User: What is the target, and where does the antibody sit on it?

Reply: The target is bacterial L-ectoine synthase. The antibody Fv is modelled against a patch of strands and loops that mixes charged, polar and hydrophobic side chains. All structures and outcomes here are computed predictions rather than measurements.

User: These are the starting sequences, numbered sequentially along each chain.

Target: MFVKKLSDTLITPAHVTGDAFESRRILLAADGLGYSFHDTVVKKGSTQRLEYKNHIEANYCIEGEGEVEEVSTGQVWPLRPGTMYVLDQHDAHIIRATQSDLRFICIFTPALSGEETHDASGSYAPPG

Antibody: VH: QVQLQQSGPRLVRPSQTLSLTCAISGDSISSSSAAWSWIRQSPSRGLEWLGRTTLYQGQTNKYAVSVESRITVNPDTSRNQFTLQLNSVTPEDTALYYCARMPTRGPPKGAFDYWGQGTLVTVSS VL: QSALTQPASVSGSPGQSITISCTGTSSNIGGGHYVHWYQQHPDKAPKVLLYEDSKRPSGVSSRFSGSKSGNTASLTISGLQAEDQADYHCQSYDSSRGYVFGGGTKLTVL

Co-folded model of the target and the binder:
Amino acid sequence: MFVKKLSDTLITPAHVTGDAFESRRILLAADGLGYSFHDTVVKKGSTQRLEYKNHIEANYCIEGEGEVEEVSTGQVWPLRPGTMYVLDQHDAHIIRATQSDLRFICIFTPALSGEETHDASGSYAPPG
Amino acid sequence: QVQLQQSGPRLVRPSQTLSLTCAISGDSISSSSAAWSWIRQSPSRGLEWLGRTTLYQGQTNKYAVSVESRITVNPDTSRNQFTLQLNSVTPEDTALYYCARMPTRGPPKGAFDYWGQGTLVTVSS
Amino acid sequence: QSALTQPASVSGSPGQSITISCTGTSSNIGGGHYVHWYQQHPDKAPKVLLYEDSKRPSGVSSRFSGSKSGNTASLTISGLQAEDQADYHCQSYDSSRGYVFGGGTKLTVL
């Protein structure tokens, strides 16, 4: 049993920031659990195309309003607190923070190492 | 064996409403793995997507911007069919109208894989 | 006006290879949206030839292949046969317009 606080993550390399997003990577592959657990903010006005070719991801919205689009089908769902979307087919998707910052709890399986950067397609590399 | 069977009038007067029906067999209008569209074809504009309906996916209907003020696509779960209503038609709406299915979870995902037989609708006085 | 640009016609001889282009913009193909290809014989509905840029549905010959770079997708037909004479349409998704088609390409096999 162990405990982690978001505030502790913020002072480590597991805190990744950019112009459009902020990723707070609380659990990673090194924790040995088989999944990752991230607290992620997508900043208002941003539009991001992402694709996780090597991971299944569930994203649970806890703050804000926006939308998610599935690239292959053009289907769009509104996002608000309590909405979860699951990328069970490694789906390419577009996140739009249309009304406010969006905040998600994100779960990945298999787990991320924490050193990944998105490739040109918006994907993380296979787990190592 | 998915089949889409179209019905509706082939001649419509200007300013009236064009109404077409697409009956589905071998699949369900309520499928969580398919979306249902109307597409038309004319010599001047080629293939033109008009609108889409889905059920059980938290979706709203989506319509092409060119017709969004005049179009409604309605599912009918009791008859396993969906309809097109296009209001205030003009001769520019003359086209071959198709209904089509798009799989949303299985192959060929995102493409229109089953089409109705087509209905040539002429708009003239 | 079609949202995707295709050549109006292409011709080739039996056994040759030909390529049909489909050019969009940053709001569709260039924005990372997939391209699907359809074959349409006279008086028939379109049939899916390729989906998601290059994937072949079951029953489609390996003579048909697809690629995409930047704003442009390409359909290549190798080993042309008389039965390949048809209209070919590309299709993508546009962030503001929804599903969009090219104007179509008539392939003539000489």

How do they meet?

Reply: Heavy CDR2 lies along target Q75 to W77. Heavy CDR3 covers target S72 and T73 and forms salt bridges with E70, D88 and D91. The light chain meets target R49, E69 and V71 to G74. Each mutant is compared with the template, the best design so far.

User: Do heavy R to Y at position 105 and light G to L at position 31 together reduce affinity?

Reply: Yes, they are predicted to reduce it. Heavy R105 in CDR3 forms a salt bridge with target D88 and a backbone hydrogen bond to Q89, while light G31 in CDR1 grazes target R49. The mutant has no reliable placement. Losing the charge may matter, but the two substitutions cannot be separated.

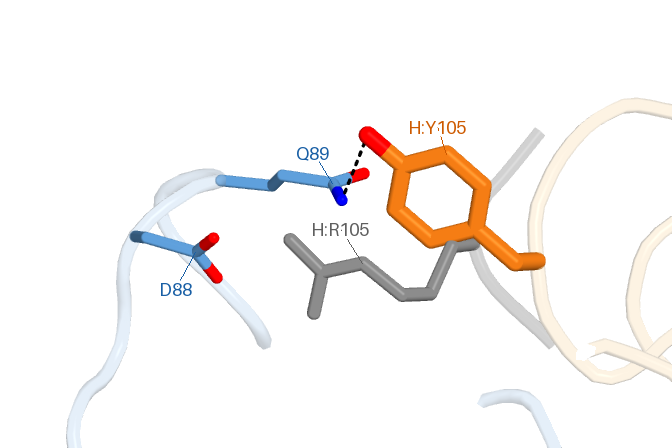
Heavy R to Y at position 105 beside target D88 and Q89, with the old side chain gray, the new one orange and target residues blue. The close-ups each come from a single predicted structure, whose polar contacts are dashed; a bond that most other predictions lack is treated as absent in the text.

User: What happens with heavy Q to L at position 57 plus heavy G to S at position 110?

Reply: Predicted binding deteriorates. Heavy Q57 in CDR2 hydrogen-bonds to target Q75 and, through backbone, to W77; heavy G110 in CDR3 skims target S72 and T73. Leucine's side chain cannot hydrogen-bond, but the mutant's position is too uncertain to blame either substitution.

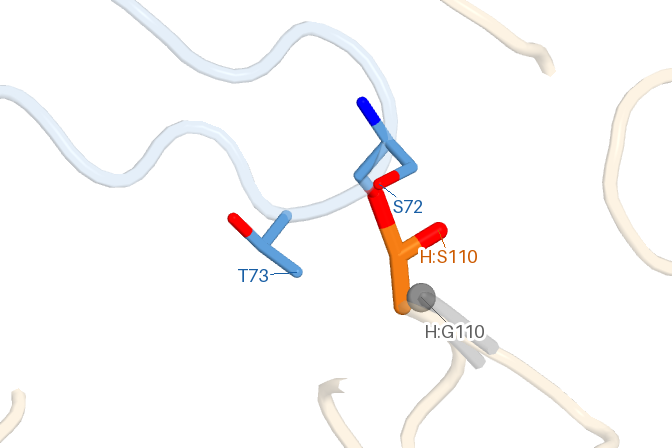
Heavy G to S at position 110, with target S72 and T73.

User: Is heavy G to Q at position 58 likely to gain or lose affinity?

Reply: It is expected to lose affinity. This CDR2 glycine only brushes target W77, and the mutant does not settle into a dependable complex. The loop may need glycine's small size or flexibility, though no contact shows this.

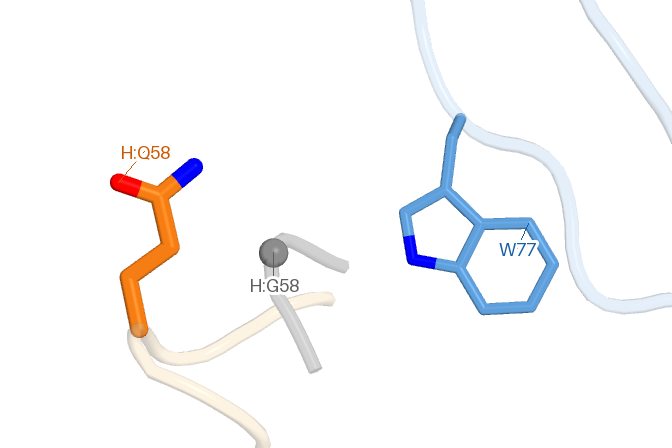
Heavy G to Q at position 58, laid onto the template's pose near target W77.

User: Would ordering heavy G to R at position 110 give me a better binder?

Reply: No, a worse one is predicted. The glycine sits just within reach of target S72 and T73, and the arginine's contacts are unresolved. Both mutants that enlarge this residue fare worse, which may mean room is limited.

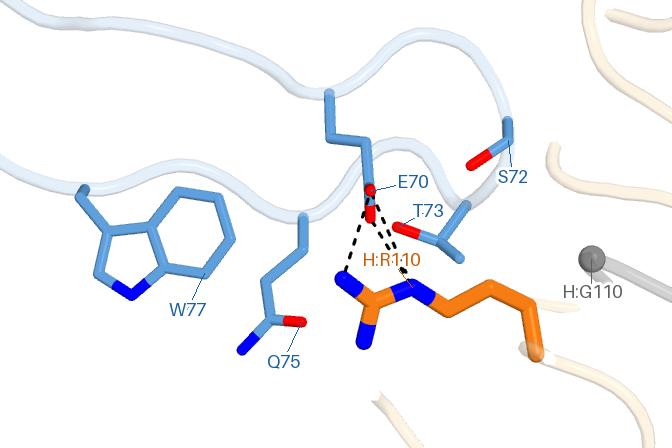
Heavy G to R at position 110, with target E70, S72, T73, Q75 and W77.

User: Should I expect light G to Y at position 31 to leave binding intact, or change it?

Reply: Expect a change for the worse. A bulky ring replaces a glycine at the interface's edge, near target R49. With no trustworthy structure for the mutant, the cause stays open.

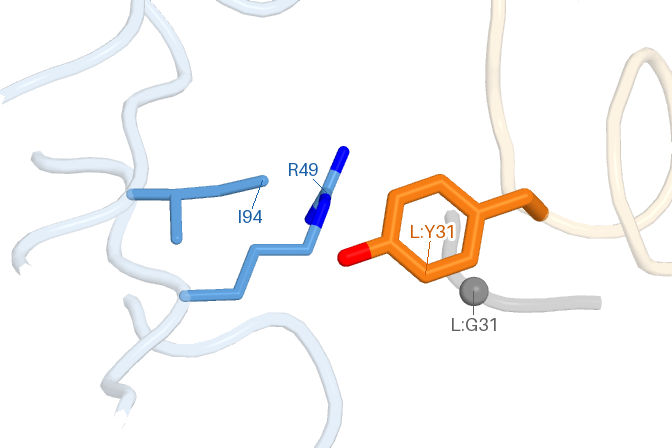
Light G to Y at position 31, with target R49 and I94.

User: Do heavy M to T at position 102 and heavy K to R at position 109 reduce affinity?

Reply: Yes, predicted affinity falls. In CDR3, heavy M102 rests against target T73. Heavy K109 forms salt bridges with target E70 and D91, hydrogen-bonds to Q89 and lies against S72 and T73. Threonine is shorter and arginine has a broader charged tip, so either might spoil the fit, but the mutant cannot be placed with confidence.

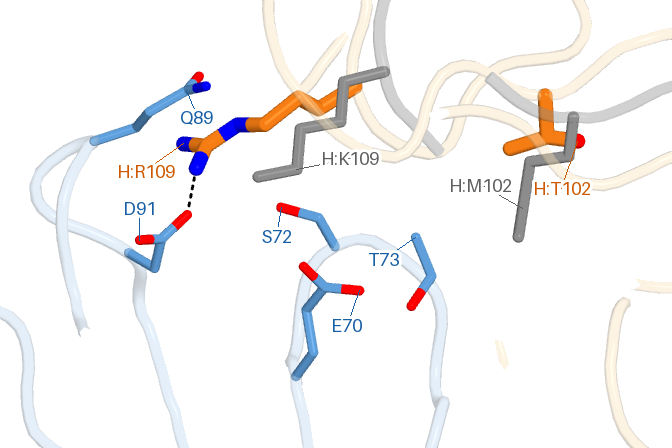
Heavy K to R at position 109 and M to T at position 102, with target E70, T73, Q89 and D91.

User: What happens to binding with heavy Y to R at position 56?

Reply: Predicted binding improves greatly, and this mutant becomes the template. The CDR2 tyrosine has no consistent partner, whereas arginine forms a salt bridge with target E70, hydrogen-bonds to Q75 and lies against Q75 and W77. Its long, positive side chain seems to suit an acid flanked by polar and aromatic groups. Meanwhile heavy K109 gives up target E70 and T73, and heavy R105 loses its backbone bond to target Q89.

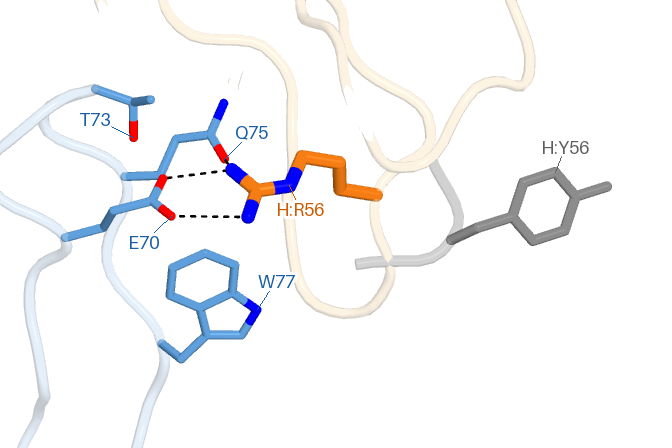
Heavy Y to R at position 56, with target E70, T73, Q75 and W77.

User: Assess whether heavy R to H at position 105 gains or loses affinity.

Reply: It is predicted to lose affinity. Histidine stays against target Q89 and adds a hydrogen bond to it, but the salt bridge with D88 disappears. A shorter, mostly neutral side chain apparently cannot replace that charge pairing.

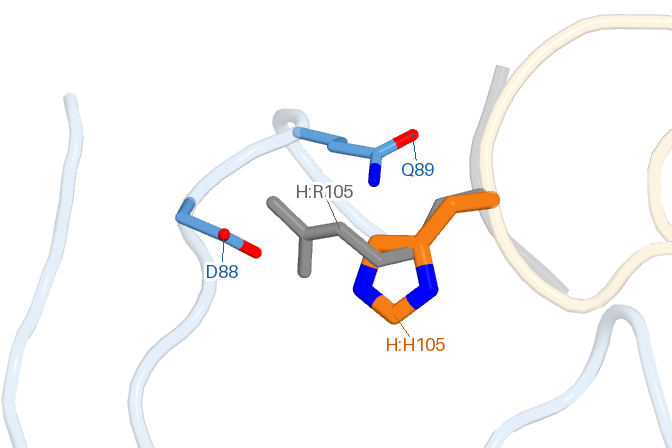
Heavy R to H at position 105, with target D88 and Q89.

User: Would light Y to H at position 93 give me a better binder than I have now?

Reply: No, an equivalent one is predicted, so the template stays. Both rings at this CDR3 position rest on target G74. Histidine trades the hydrogen bond to that residue's backbone for one to target E69, seemingly an even exchange.

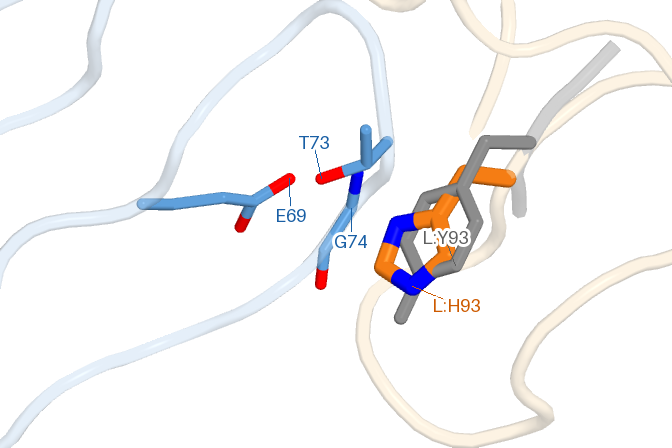
Light Y to H at position 93, with target E69, T73 and G74.

User: Should I expect heavy R to Y at position 56 with light Y to R at position 93 to change binding?

Reply: Expect it to stay about level, leaving the template unchanged. Heavy Y56 forfeits the contacts with target E70, Q75 and W77. Light R93 keeps the contacts with target G74 and adds packing and a salt bridge at E69. Heavy Q59 shifts its hydrogen bond from target V76 to Q75, and heavy T60 picks up target V76 and P78. Since arginine alone at heavy position 56 helps so much, the tie suggests that light R93 offsets its removal.

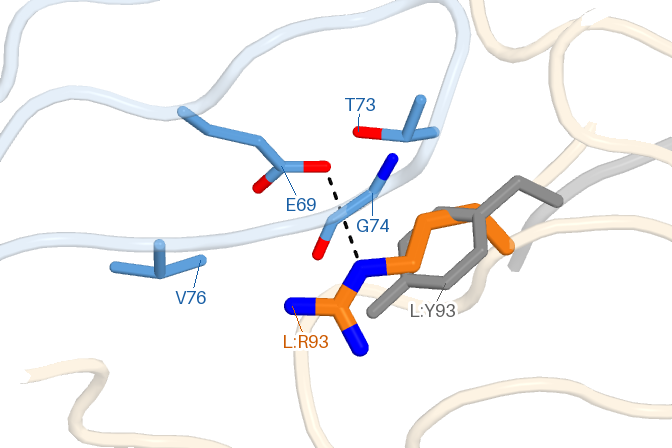
Light Y to R at position 93, with target E69, T73, G74 and V76.

User: Does heavy R to E at position 52 reduce affinity?

Reply: Yes, the prediction is lower affinity. Heavy R52 in CDR2 leans on target Q75, while glutamate finds no lasting partner. Heavy R56 also loses its hold on target Q75 and W77, although heavy K62 gains a hydrogen bond to the target T73 backbone. Reversing the charge may unsettle the neighbouring contacts.

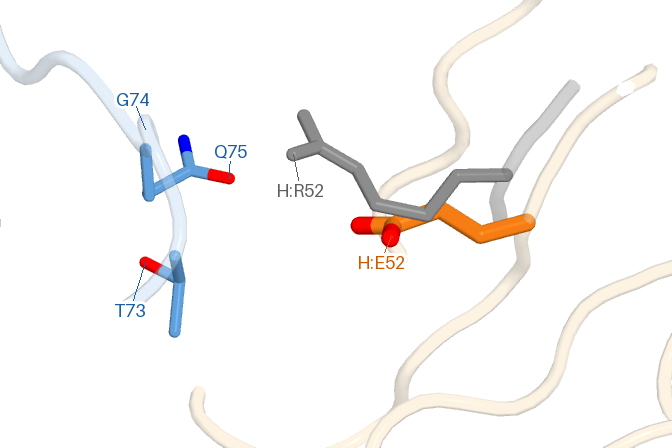
Heavy R to E at position 52, with target T73, G74 and Q75.

User: What happens with heavy G to A at position 58 and light Y to W at position 34?

Reply: Modelled binding weakens. Light Y34 in CDR1 touches target V71, S72 and A92; tryptophan exchanges S72 for E51. Heavy A58 lacks glycine's faint contact with target V76 and W77. Heavy R52 and R56 stop packing against target Q75, and heavy Q57 loses its bond to target W77, though heavy R52 gains one to the target T73 backbone. These CDR2 shifts fit a preference for glycine, but either substitution could be responsible.

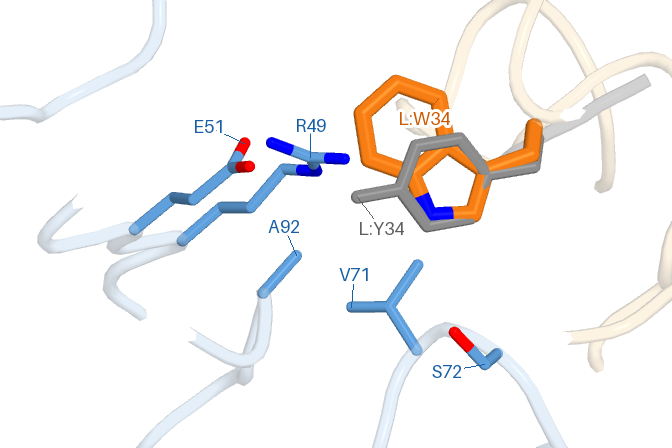
Light Y to W at position 34, with target E51, V71, S72 and A92.

User: Is light H to Y at position 33 likely to gain or lose affinity?

Reply: It is predicted to gain affinity and becomes the template. The CDR1 histidine only skims target E69, V71 and I94. Tyrosine hydrogen-bonds to target E69 and packs against E69 and I94, so its longer reach plausibly closes a gap. Heavy R52 also gains a hydrogen bond to the target T73 backbone.

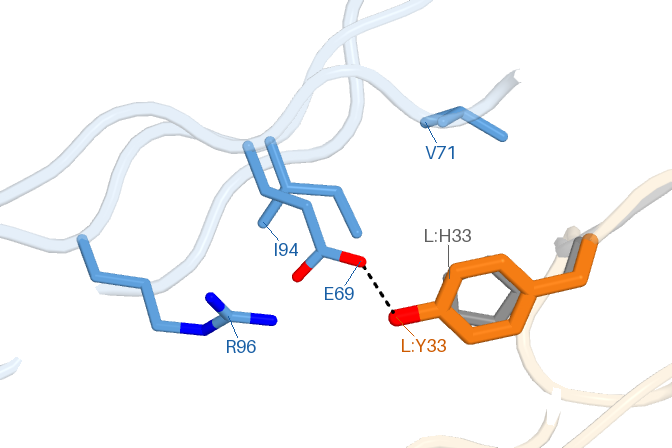
Light H to Y at position 33, with target E69, V71, I94 and R96.

User: Would ordering light G to K at position 31 give me a better binder?

Reply: No, the prediction is about equal, and the template keeps glycine. In place of glycine's glancing contact with target R49, lysine sits near the likewise positive R96, with no evident net penalty. Glycine therefore seems dispensable here, at least on this template.

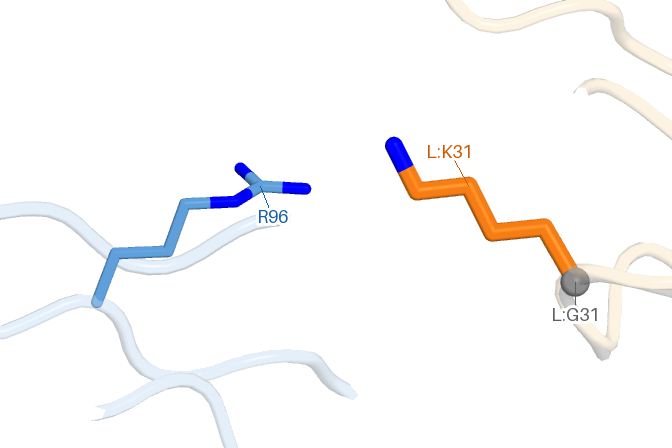
Light G to K at position 31, with target R96.

User: Should I expect heavy A to G at position 34 with light Y to K at position 93 to leave binding intact, or change it?

Reply: Expect a change for the better, and both enter the template. Light K93 still rests on target G74, and adds a hydrogen bond to its backbone and a salt bridge with E69. Heavy position 34, in CDR1, has no stable target contact either way. Heavy R105 and K109 gain hydrogen bonds to target Q89, and light Y33 gains one to target R96; heavy R52 and G106 lose theirs to target T73 and Q89, respectively. The salt bridge is a plausible contributor, but neither substitution is tested alone.

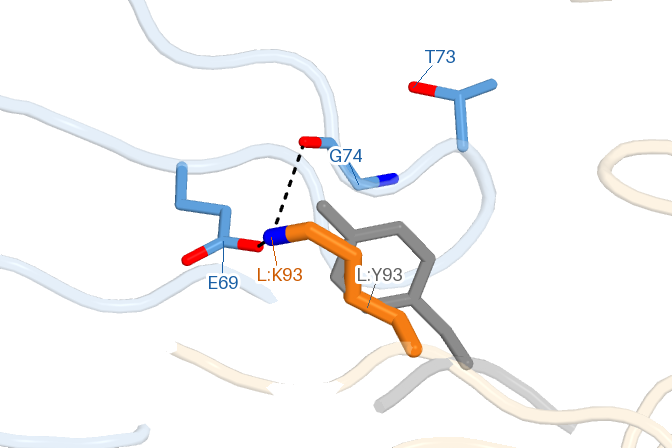
Light Y to K at position 93, with target E69, T73 and G74.

User: Do heavy R to K at position 56 and heavy Q to Y at position 57 reduce affinity?

Reply: Yes, computed affinity drops. Heavy K56 merely brushes target Q75, losing arginine's salt bridge, hydrogen bond and packing, and heavy Y57 loses the backbone bond to target W77. Heavy K109 returns to target E70 and T73, while light K93 loses its bond to target G74. Charge alone may be insufficient at heavy position 56, although the tyrosine could also be disruptive.

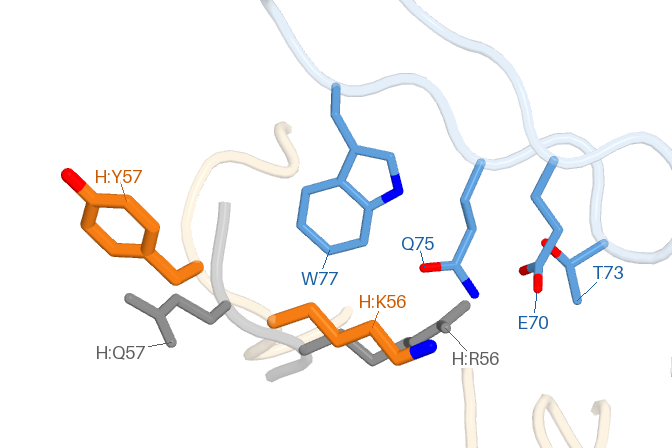
Heavy R to K at position 56 and Q to Y at position 57, with target E70, T73, Q75 and W77.

User: Which design is best overall?

Reply: It carries heavy A to G at position 34, heavy Y to R at position 56, light H to Y at position 33 and light Y to K at position 93. It is predicted to bind far better than the start, with a confidently modelled interface.

Its sequence: VH: QVQLQQSGPRLVRPSQTLSLTCAISGDSISSSSGAWSWIRQSPSRGLEWLGRTTLRQGQTNKYAVSVESRITVNPDTSRNQFTLQLNSVTPEDTALYYCARMPTRGPPKGAFDYWGQGTLVTVSS VL: QSALTQPASVSGSPGQSITISCTGTSSNIGGGYYVHWYQQHPDKAPKVLLYEDSKRPSGVSSRFSGSKSGNTASLTISGLQAEDQADYHCQSKDSSRGYVFGGGTKLTVL

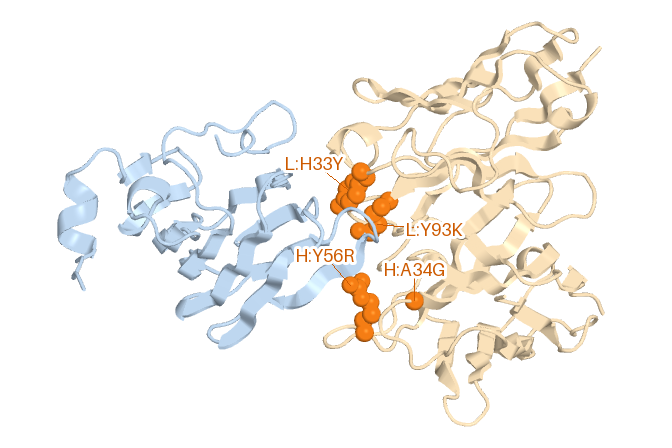
The final complex, with the target pale blue, the antibody pale orange and the side chains that differ from the start as orange spheres.

User: What does this target want from a binder?

Reply: The predictions favor long, positive side chains matched to its acids: heavy R56 to target E70, heavy R105 to target D88, heavy K109 to target D91, and lysine or perhaps arginine at light position 93 to target E69. Heavy R56 has the strongest support. They also favor light Y33, which combines ring packing with hydrogen bonds around target E69, I94 and R96.

Around these, heavy R52, Q57 and Q59 hold the target strand from Q75 to W77. Heavy M102 and T104 and light Y99 surround target T73, and light Y34 covers target V71 and S72.

The predictions argue against glutamate at heavy position 52, removing the charge at heavy position 105, enlarging heavy G58 or G110 and, on the starting template, tyrosine at light position 31. Added positive charge appears useful where it reaches an acidic partner.